# Swaps in an antibody Fv against a Sel1 repeat family protein from Vibrionaceae

Target sequence: MKQDFNKSAHFLEGAAKSGDAKSQFRYSALLLDGKGTPKNEAMALHYSKLAADNNYPDALYTTALMYFNGFGTEKNHDLALYYAEKAMKKGDSEASKLVKHIKSKKKKLFGLFN

Starting Fv, numbered sequentially along each chain: VH: QVQLVQSGAEVKKPGASVKVSCRASGYTVEDDYTHWVRQAPGQGLEWMGWSLSLFGLTNYTQKFQGRVTLTTDTSINTAYMELSRLRPDDTAVYYCAREVDTPNNQSYLEPWGQGTLVTVSS VL: QSVLTQPPSASGSPGQSVTISCTGTSNDVEEYNSVSWYQHHPGKAPKLMIYEDSKRASGVPDRFSGSKSGNTASLTVSGLQAEDEADYYCNSFLGGGRSVFGGGTKLTVL

In silico complex, binder last:
Amino acid sequence: MKQDFNKSAHFLEGAAKSGDAKSQFRYSALLLDGKGTPKNEAMALHYSKLAADNNYPDALYTTALMYFNGFGTEKNHDLALYYAEKAMKKGDSEASKLVKHIKSKKKKLFGLFN
Amino acid sequence: QVQLVQSGAEVKKPGASVKVSCRASGYTVEDDYTHWVRQAPGQGLEWMGWSLSLFGLTNYTQKFQGRVTLTTDTSINTAYMELSRLRPDDTAVYYCAREVDTPNNQSYLEPWGQGTLVTVSS
Amino acid sequence: QSVLTQPPSASGSPGQSVTISCTGTSNDVEEYNSVSWYQHHPGKAPKLMIYEDSKRASGVPDRFSGSKSGNTASLTVSGLQAEDEADYYCNSFLGGGRSVFGGGTKLTVL
């Protein structure tokens, strides 16, 4: 029952569509891994972003990583930085590391291409 | 100045494992994606996966899930690819390559390692 | 599974031009995904020639040019020289930073 991803995905999909931010984040994780639902990175990003924008804190860093790596979207370091900085302000130490990394890469890219 | 140098050729039997090293110089290997690409005899380039060790992330094609392990030793600035349960059709030249980001959020691979021939035969 | 389709071979005489195509489906090569081109001589590492559809990598002669229209990218090699004889691969990045290569084109200089 704890590991019945098919039943979990079914119930989470309903709650996620109803706007529940925690369910949106949990459903996004199942979509990303293809657990109990076909793998779908675009929909995973969609729901992770919705949860992040609805102030669910765990979704902020995850959404930043998805933009940084291009999961479900083209890579976008500006959006990754936006969500990572919001997570960092809420005390997420992994987000702080990502913020530093993105800023360092932008500084290096400016030097190489300008 | 930025360079990737790979370990030497290997001869393996079916069922064994191989671990190929890729030593970076001129940059910190953990900060960038390291890609692995192979070319079997008479075939084209086949992408296997990447690692981004600063964040503990990897991504593989489904073909190699469960058989490939990508690791990094930051103390010697070296990335590794280990392929297990080798088959004769894993005979190929294996390349590592660094992903470079552009200001337009696009990517390309430069530099490449010189390649490592892995021969799998009985 | 994304596929980038290249002709298996191309040829031209010294001094002429040759164009190598790389075609994906609209689902595999989106209009904003860039294409790179790699030259591969046997026994050597692949070499970046073109990135972002049309930009030459450092040290690449201007007789190599790239373009993209719709879901088809093209590499044009003008003023063919013997050293241009190699395999050429197009490449693009998909979601999740996954990379895909075309099947390769063997360019022969006659």

All structures and binding changes here are computed predictions, not measurements.

## Heavy-chain Tyr33His

Is the Tyr33His mutant predicted to be affinity-enhancing, affinity-reducing or neutral?

Result: Affinity-enhancing, in the model, so the swap is kept. In CDR-H1, histidine preserves tyrosine's hydrogen bond to target Asn69 but gives up packing on Lys75. Heavy-chain Trp50 and light-chain Gly97 also gain contact with Asn69, suggesting that the smaller ring lets its neighbours settle closer.

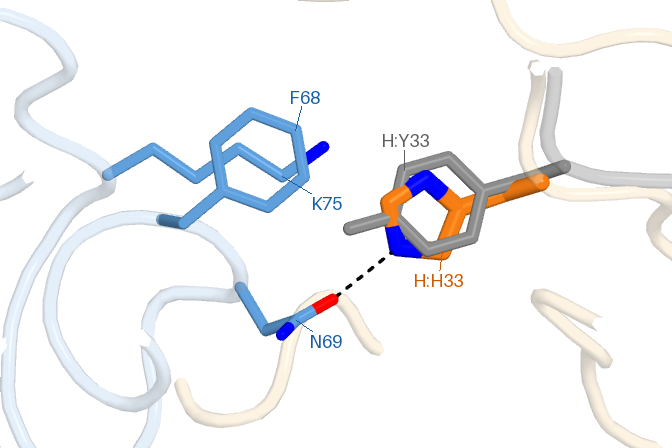
Heavy-chain Tyr33His (old side chain gray, new orange) beside target Phe68, Asn69 and Lys75 (blue). In every panel, a dashed line is a polar contact in that particular model; the description keeps to bonds found in a majority of the models.

## Heavy-chain Phe55Met and Asp101Glu

Is this mutant expected to bind more tightly or more loosely than the best design so far?

Result: Far more loosely, by prediction. Phe55 in CDR-H2 lies against target Lys97, Leu98 and His101, while Asp101 in CDR-H3 forms salt bridges with target Lys75 and Lys105. The mutant cannot be placed reliably. Both swaps conserve broad chemistry, so shape or reach may matter at either site.

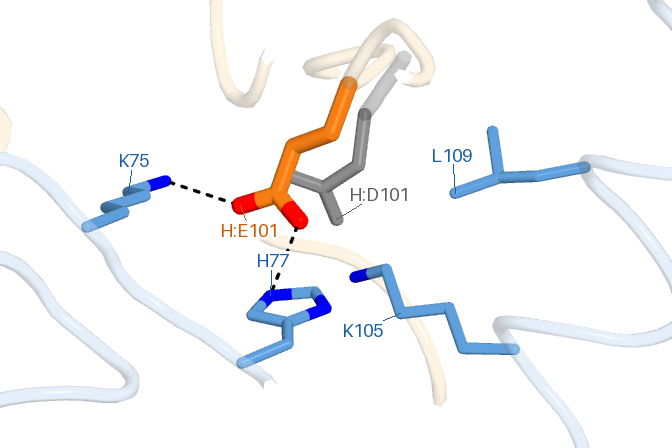
Heavy-chain Asp101Glu with target Lys75, His77, Lys105 and Leu109.

## Light-chain Phe93Arg and Gly97Ser

Would these CDR-L3 swaps change predicted binding?

Result: Yes, it is modelled as stronger, and both carry forward. Gly97's backbone bonded to target Asn69. Ser97 instead bonds to the Gly70 backbone, taking over from light-chain Gly96, hydrogen-bonds to Glu41 and rests on Phe71. Arg93 packs on target Lys75 despite their like charges, where phenylalanine had no lasting contact. Neither swap can be credited alone.

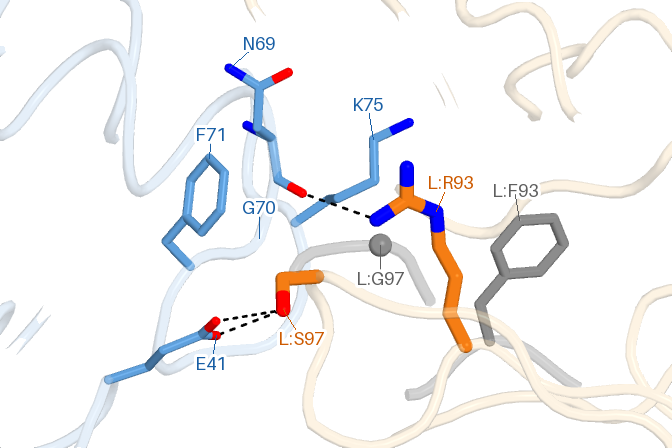
Light-chain Phe93Arg and Gly97Ser with target Glu41, Asn69, Gly70, Phe71 and Lys75.

## Heavy-chain Leu57Ser and light-chain Asn33Ser

Would these swaps tighten or loosen the modelled grip?

Result: Tighten it, by prediction, and both join the best design so far. In CDR-H2, Leu57 only grazes target Leu65 and Asn69, whereas serine's hydroxyl hydrogen-bonds to Asn69. Heavy-chain Asn59 also gains packing on target Phe71. Position 33 in CDR-L1 just brushes target Glu74 either way. The new bond is a plausible, though unisolated, cause.

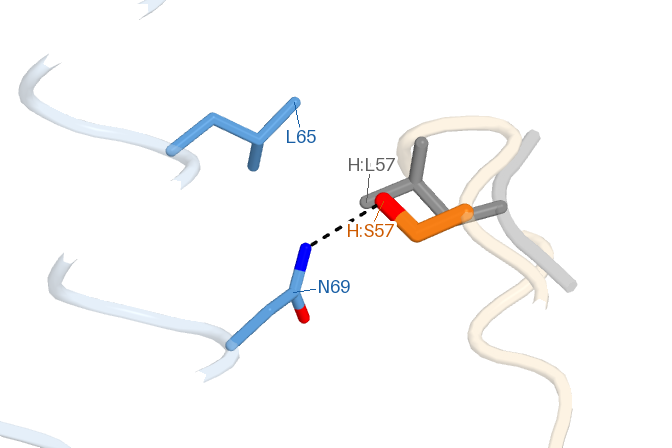
Heavy-chain Leu57Ser with target Leu65 and Asn69.

## Heavy-chain Ser107Leu and light-chain Arg93Gln

Should this mutant be considered a predicted downgrade?

Result: No, essentially a lateral move, and it is not kept. Glutamine loses Arg93's packing on target Lys75 and the hydrogen bond it now makes to the Asn69 backbone, perhaps offset by relief of charge repulsion. Position 107 in CDR-H3 skims Lys75 with either residue.

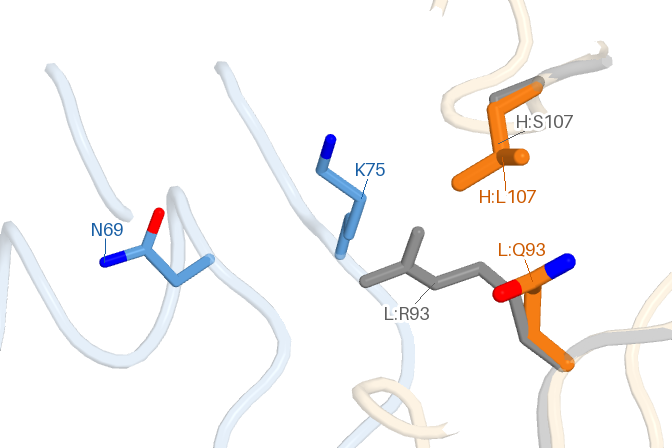
Light-chain Arg93Gln and heavy-chain Ser107Leu with target Asn69 and Lys75.

## Heavy-chain Ser57Asn

How does Ser57Asn classify for predicted affinity?

Result: Neutral in the model, so serine stays. Asparagine keeps the hydrogen bond to target Asn69 and adds packing there without evident benefit. Either small polar side chain seems to serve.

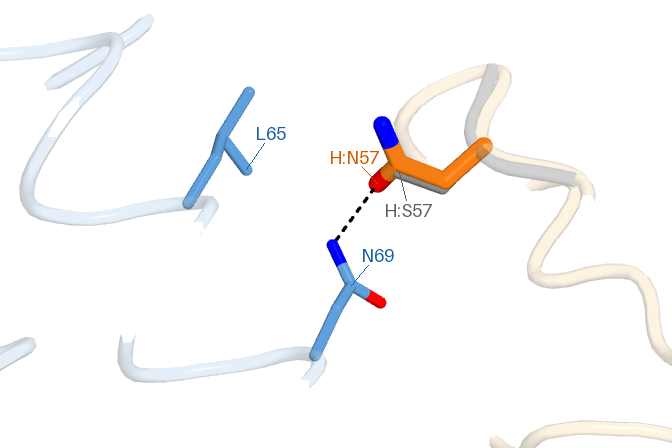
Heavy-chain Ser57Asn with target Leu65 and Asn69.

## Heavy-chain Leu54Ile

Is the Leu54Ile mutant expected to bind more tightly or more loosely?

Result: Neither; it is predicted to bind about as well, and leucine stays. Both isomers pack on target His101 from CDR-H2. Their hydrogen bond to target Lys97 comes from the backbone, which may explain the tolerance.

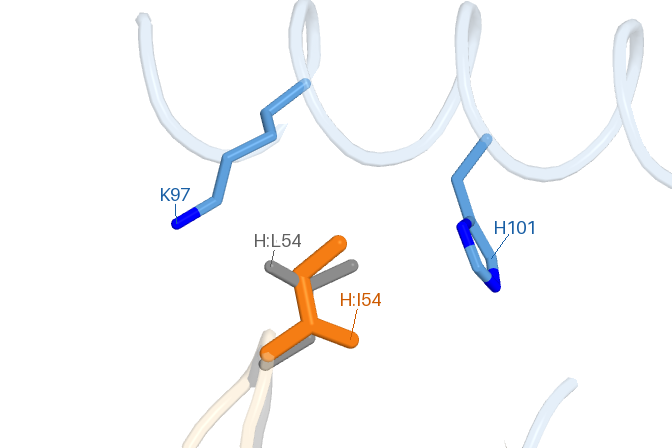
Heavy-chain Leu54Ile with target Lys97 and His101.

## Heavy-chain Asp101Leu

Would Asp101Leu leave the binder binding any differently?

Result: Yes, far more weakly in the model, with no dependable bound arrangement. Aspartate pairs with target Lys75 and Lys105 and packs on His77. Leucine is similar in shape but uncharged, so it probably leaves both lysines short of a partner.

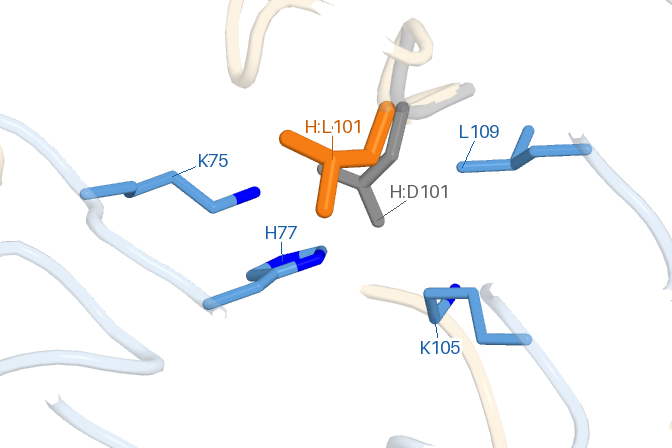
Heavy-chain Asp101Leu, laid onto the earlier design's pose, with target Lys75, His77, Lys105 and Leu109.

## Heavy-chain His33Asn and Phe55Glu

Would these swaps tighten or loosen the predicted grip?

Result: Loosen it greatly, in the model. Asn33 retains the hydrogen bond to target Asn69. Phe55 covers target Leu65, Lys97, Leu98 and His101, but glutamate keeps only Leu65, and heavy-chain Leu52 and Leu54 lose contacts too. A charge likely suits this largely nonpolar patch poorly, though Asn33 may contribute.

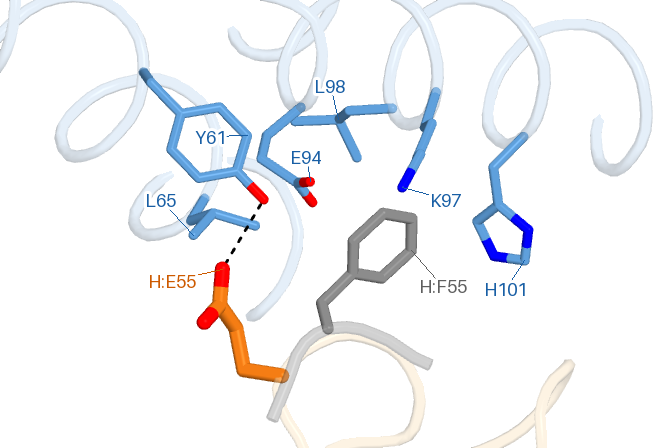
Heavy-chain Phe55Glu with target Tyr61, Leu65, Glu94, Lys97, Leu98 and His101.

## Heavy-chain Asp31Ile

Is Asp31Ile a downgrade from the best design so far?

Result: Yes, a predicted downgrade. This CDR-H1 position keeps its backbone hydrogen bond to target His101 but no longer packs against it. Losing a negative charge near a lysine-rich stretch of the target may also cost something.

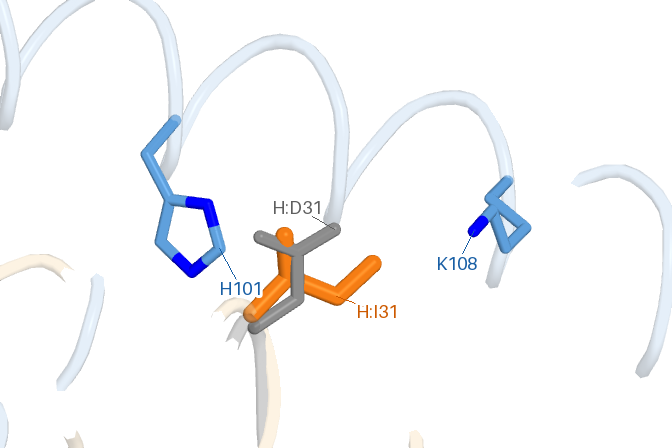
Heavy-chain Asp31Ile with target His101 and Lys108.

## Light-chain Arg93Tyr and Gly96Phe

Is this mutant computed to be affinity-enhancing, affinity-reducing or neutral?

Result: Affinity-reducing, by prediction. Phe96 packs on target Thr73 and Glu74, which glycine only skirts, while Tyr93 drops arginine's contacts with target Asn69 and Lys75. The Gln93 mutant lost those too without clear harm, so bulk at either position may be the trouble.

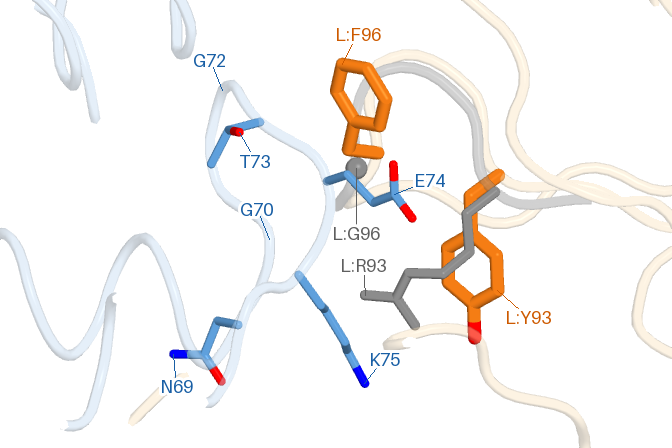
Light-chain Arg93Tyr and Gly96Phe with target Asn69, Gly70, Gly72, Thr73, Glu74 and Lys75.

## Heavy-chain Asp101Phe and Pro103Val

Should this CDR-H3 mutant bind more tightly or more loosely?

Result: Much more loosely, the model predicts, and its placement is uncertain. Phenylalanine cannot replace aspartate's salt bridges, and valine removes the rigid proline that sits on target Phe113. Given Asp101Leu, the lost charge could suffice to explain this, leaving valine's effect unknown.

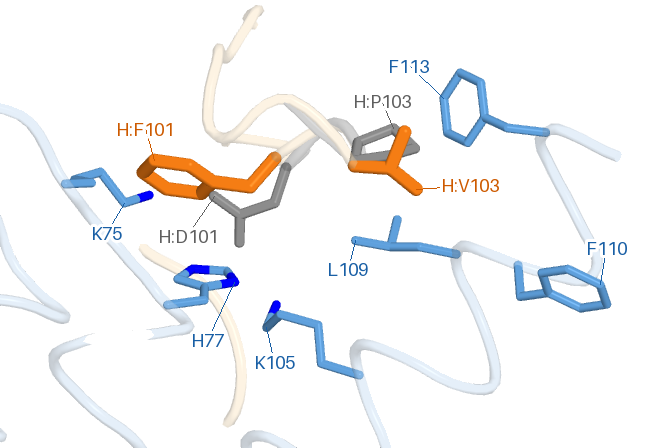
Heavy-chain Asp101Phe and Pro103Val, laid onto the earlier design's pose, with target Lys75, His77, Lys105, Leu109, Phe110 and Phe113.

## Heavy-chain Ser107Thr and light-chain Gly95Val

Would these swaps make any difference to predicted binding?

Result: No, essentially none, and neither is kept. Thr107 stays at the fringe of target Lys75, as serine does. In CDR-L3, Val95 has only glancing contact with target Gly70, Gly72 and Thr73, much like glycine. Both positions seem peripheral.

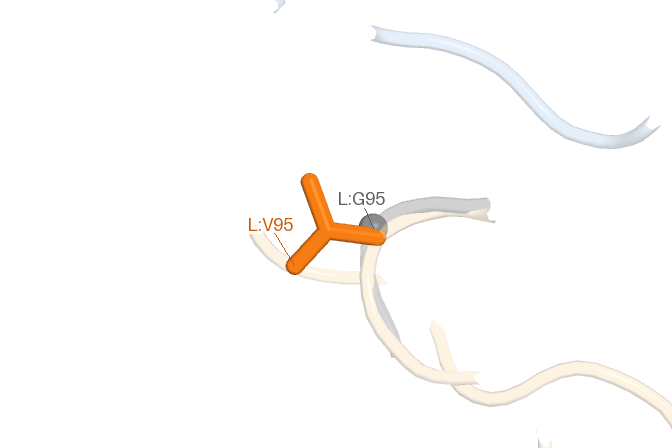
Light-chain Gly95Val, with no target residue close enough to be drawn.

## Light-chain Ser33Gly and Ser97Pro

Would this pair tighten or loosen the modelled grip?

Result: Loosen it, by prediction. Proline packs on target Gly70 and Phe71 but, lacking a hydroxyl and a backbone NH, loses serine's hydrogen bonds to Glu41 and Gly70. Gly33 gives up a faint contact with target Glu74. Light-chain Arg98 gains a salt bridge to Glu41 and Gly95 a backbone bond to Glu74, apparently too little to compensate.

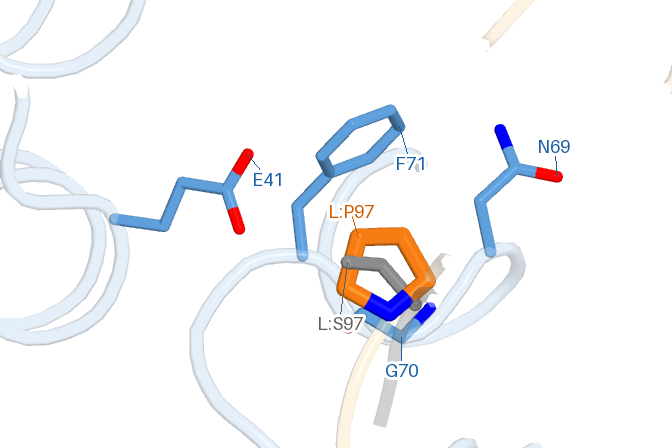
Light-chain Ser97Pro with target Glu41, Asn69, Gly70 and Phe71.

## Heavy-chain Phe55Ser and light-chain Gly96Ser

Should this mutant count as a predicted downgrade?

Result: Yes, a large one in the model. Ser55 hardly reaches the target patch that phenylalanine covers, and heavy-chain Leu54 loses its backbone bond to target Lys97. Light-chain position 96 stays marginal, so the missing ring is the likelier cause.

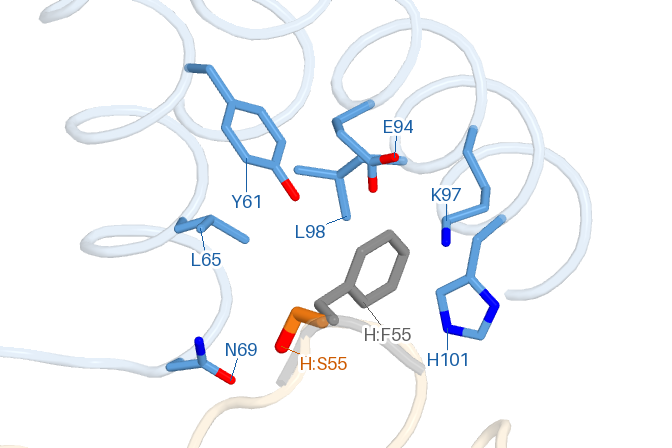
Heavy-chain Phe55Ser with target Tyr61, Leu65, Asn69, Glu94, Lys97, Leu98 and His101.

## What the target wants

The best design overall carries heavy-chain Tyr33His and Leu57Ser with light-chain Asn33Ser, Phe93Arg and Gly97Ser. It is predicted to bind far better than the start, with a confidently modelled interface.

Final sequence: VH: QVQLVQSGAEVKKPGASVKVSCRASGYTVEDDHTHWVRQAPGQGLEWMGWSLSLFGSTNYTQKFQGRVTLTTDTSINTAYMELSRLRPDDTAVYYCAREVDTPNNQSYLEPWGQGTLVTVSS VL: QSVLTQPPSASGSPGQSVTISCTGTSNDVEEYSSVSWYQHHPGKAPKLMIYEDSKRASGVPDRFSGSKSGNTASLTVSGLQAEDEADYYCNSRLGGSRSVFGGGTKLTVL

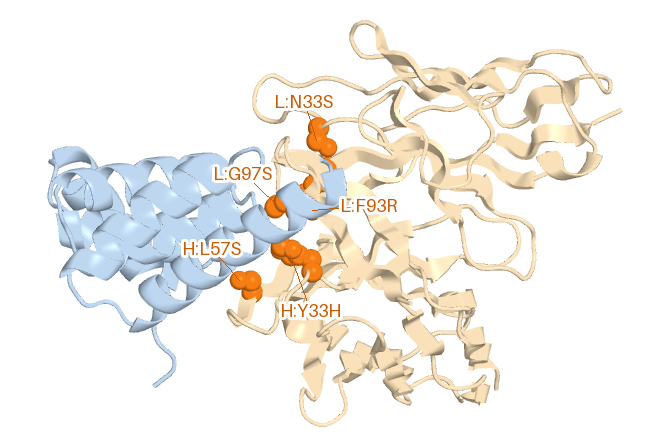
The final complex, target pale blue and binder pale orange, with side chains that differ from the start as orange spheres.

The predictions favor acidic side chains facing target Lys75 and Lys105, notably heavy-chain Asp101, supported by Asp32 and Glu99. They favor an aromatic ring at heavy-chain 55 over target Leu65, Lys97, Leu98 and His101, although Phe55 is never swapped alone.

Around target Asn69, they favor compact hydrogen-bonding residues: histidine at heavy-chain 33 and serine or asparagine at 57. Light-chain Ser97 suits target Glu41 and the Gly70 backbone. Heavy-chain 107 and light-chain 95 appear tolerant, and heavy-chain 54 accepts leucine or isoleucine.

The predictions argue against hydrophobic replacements for heavy-chain Asp101 or Asp31 and, less certainly, against losing heavy-chain Phe55, placing proline at light-chain 97, or putting aromatics at light-chain 93 and 96 together.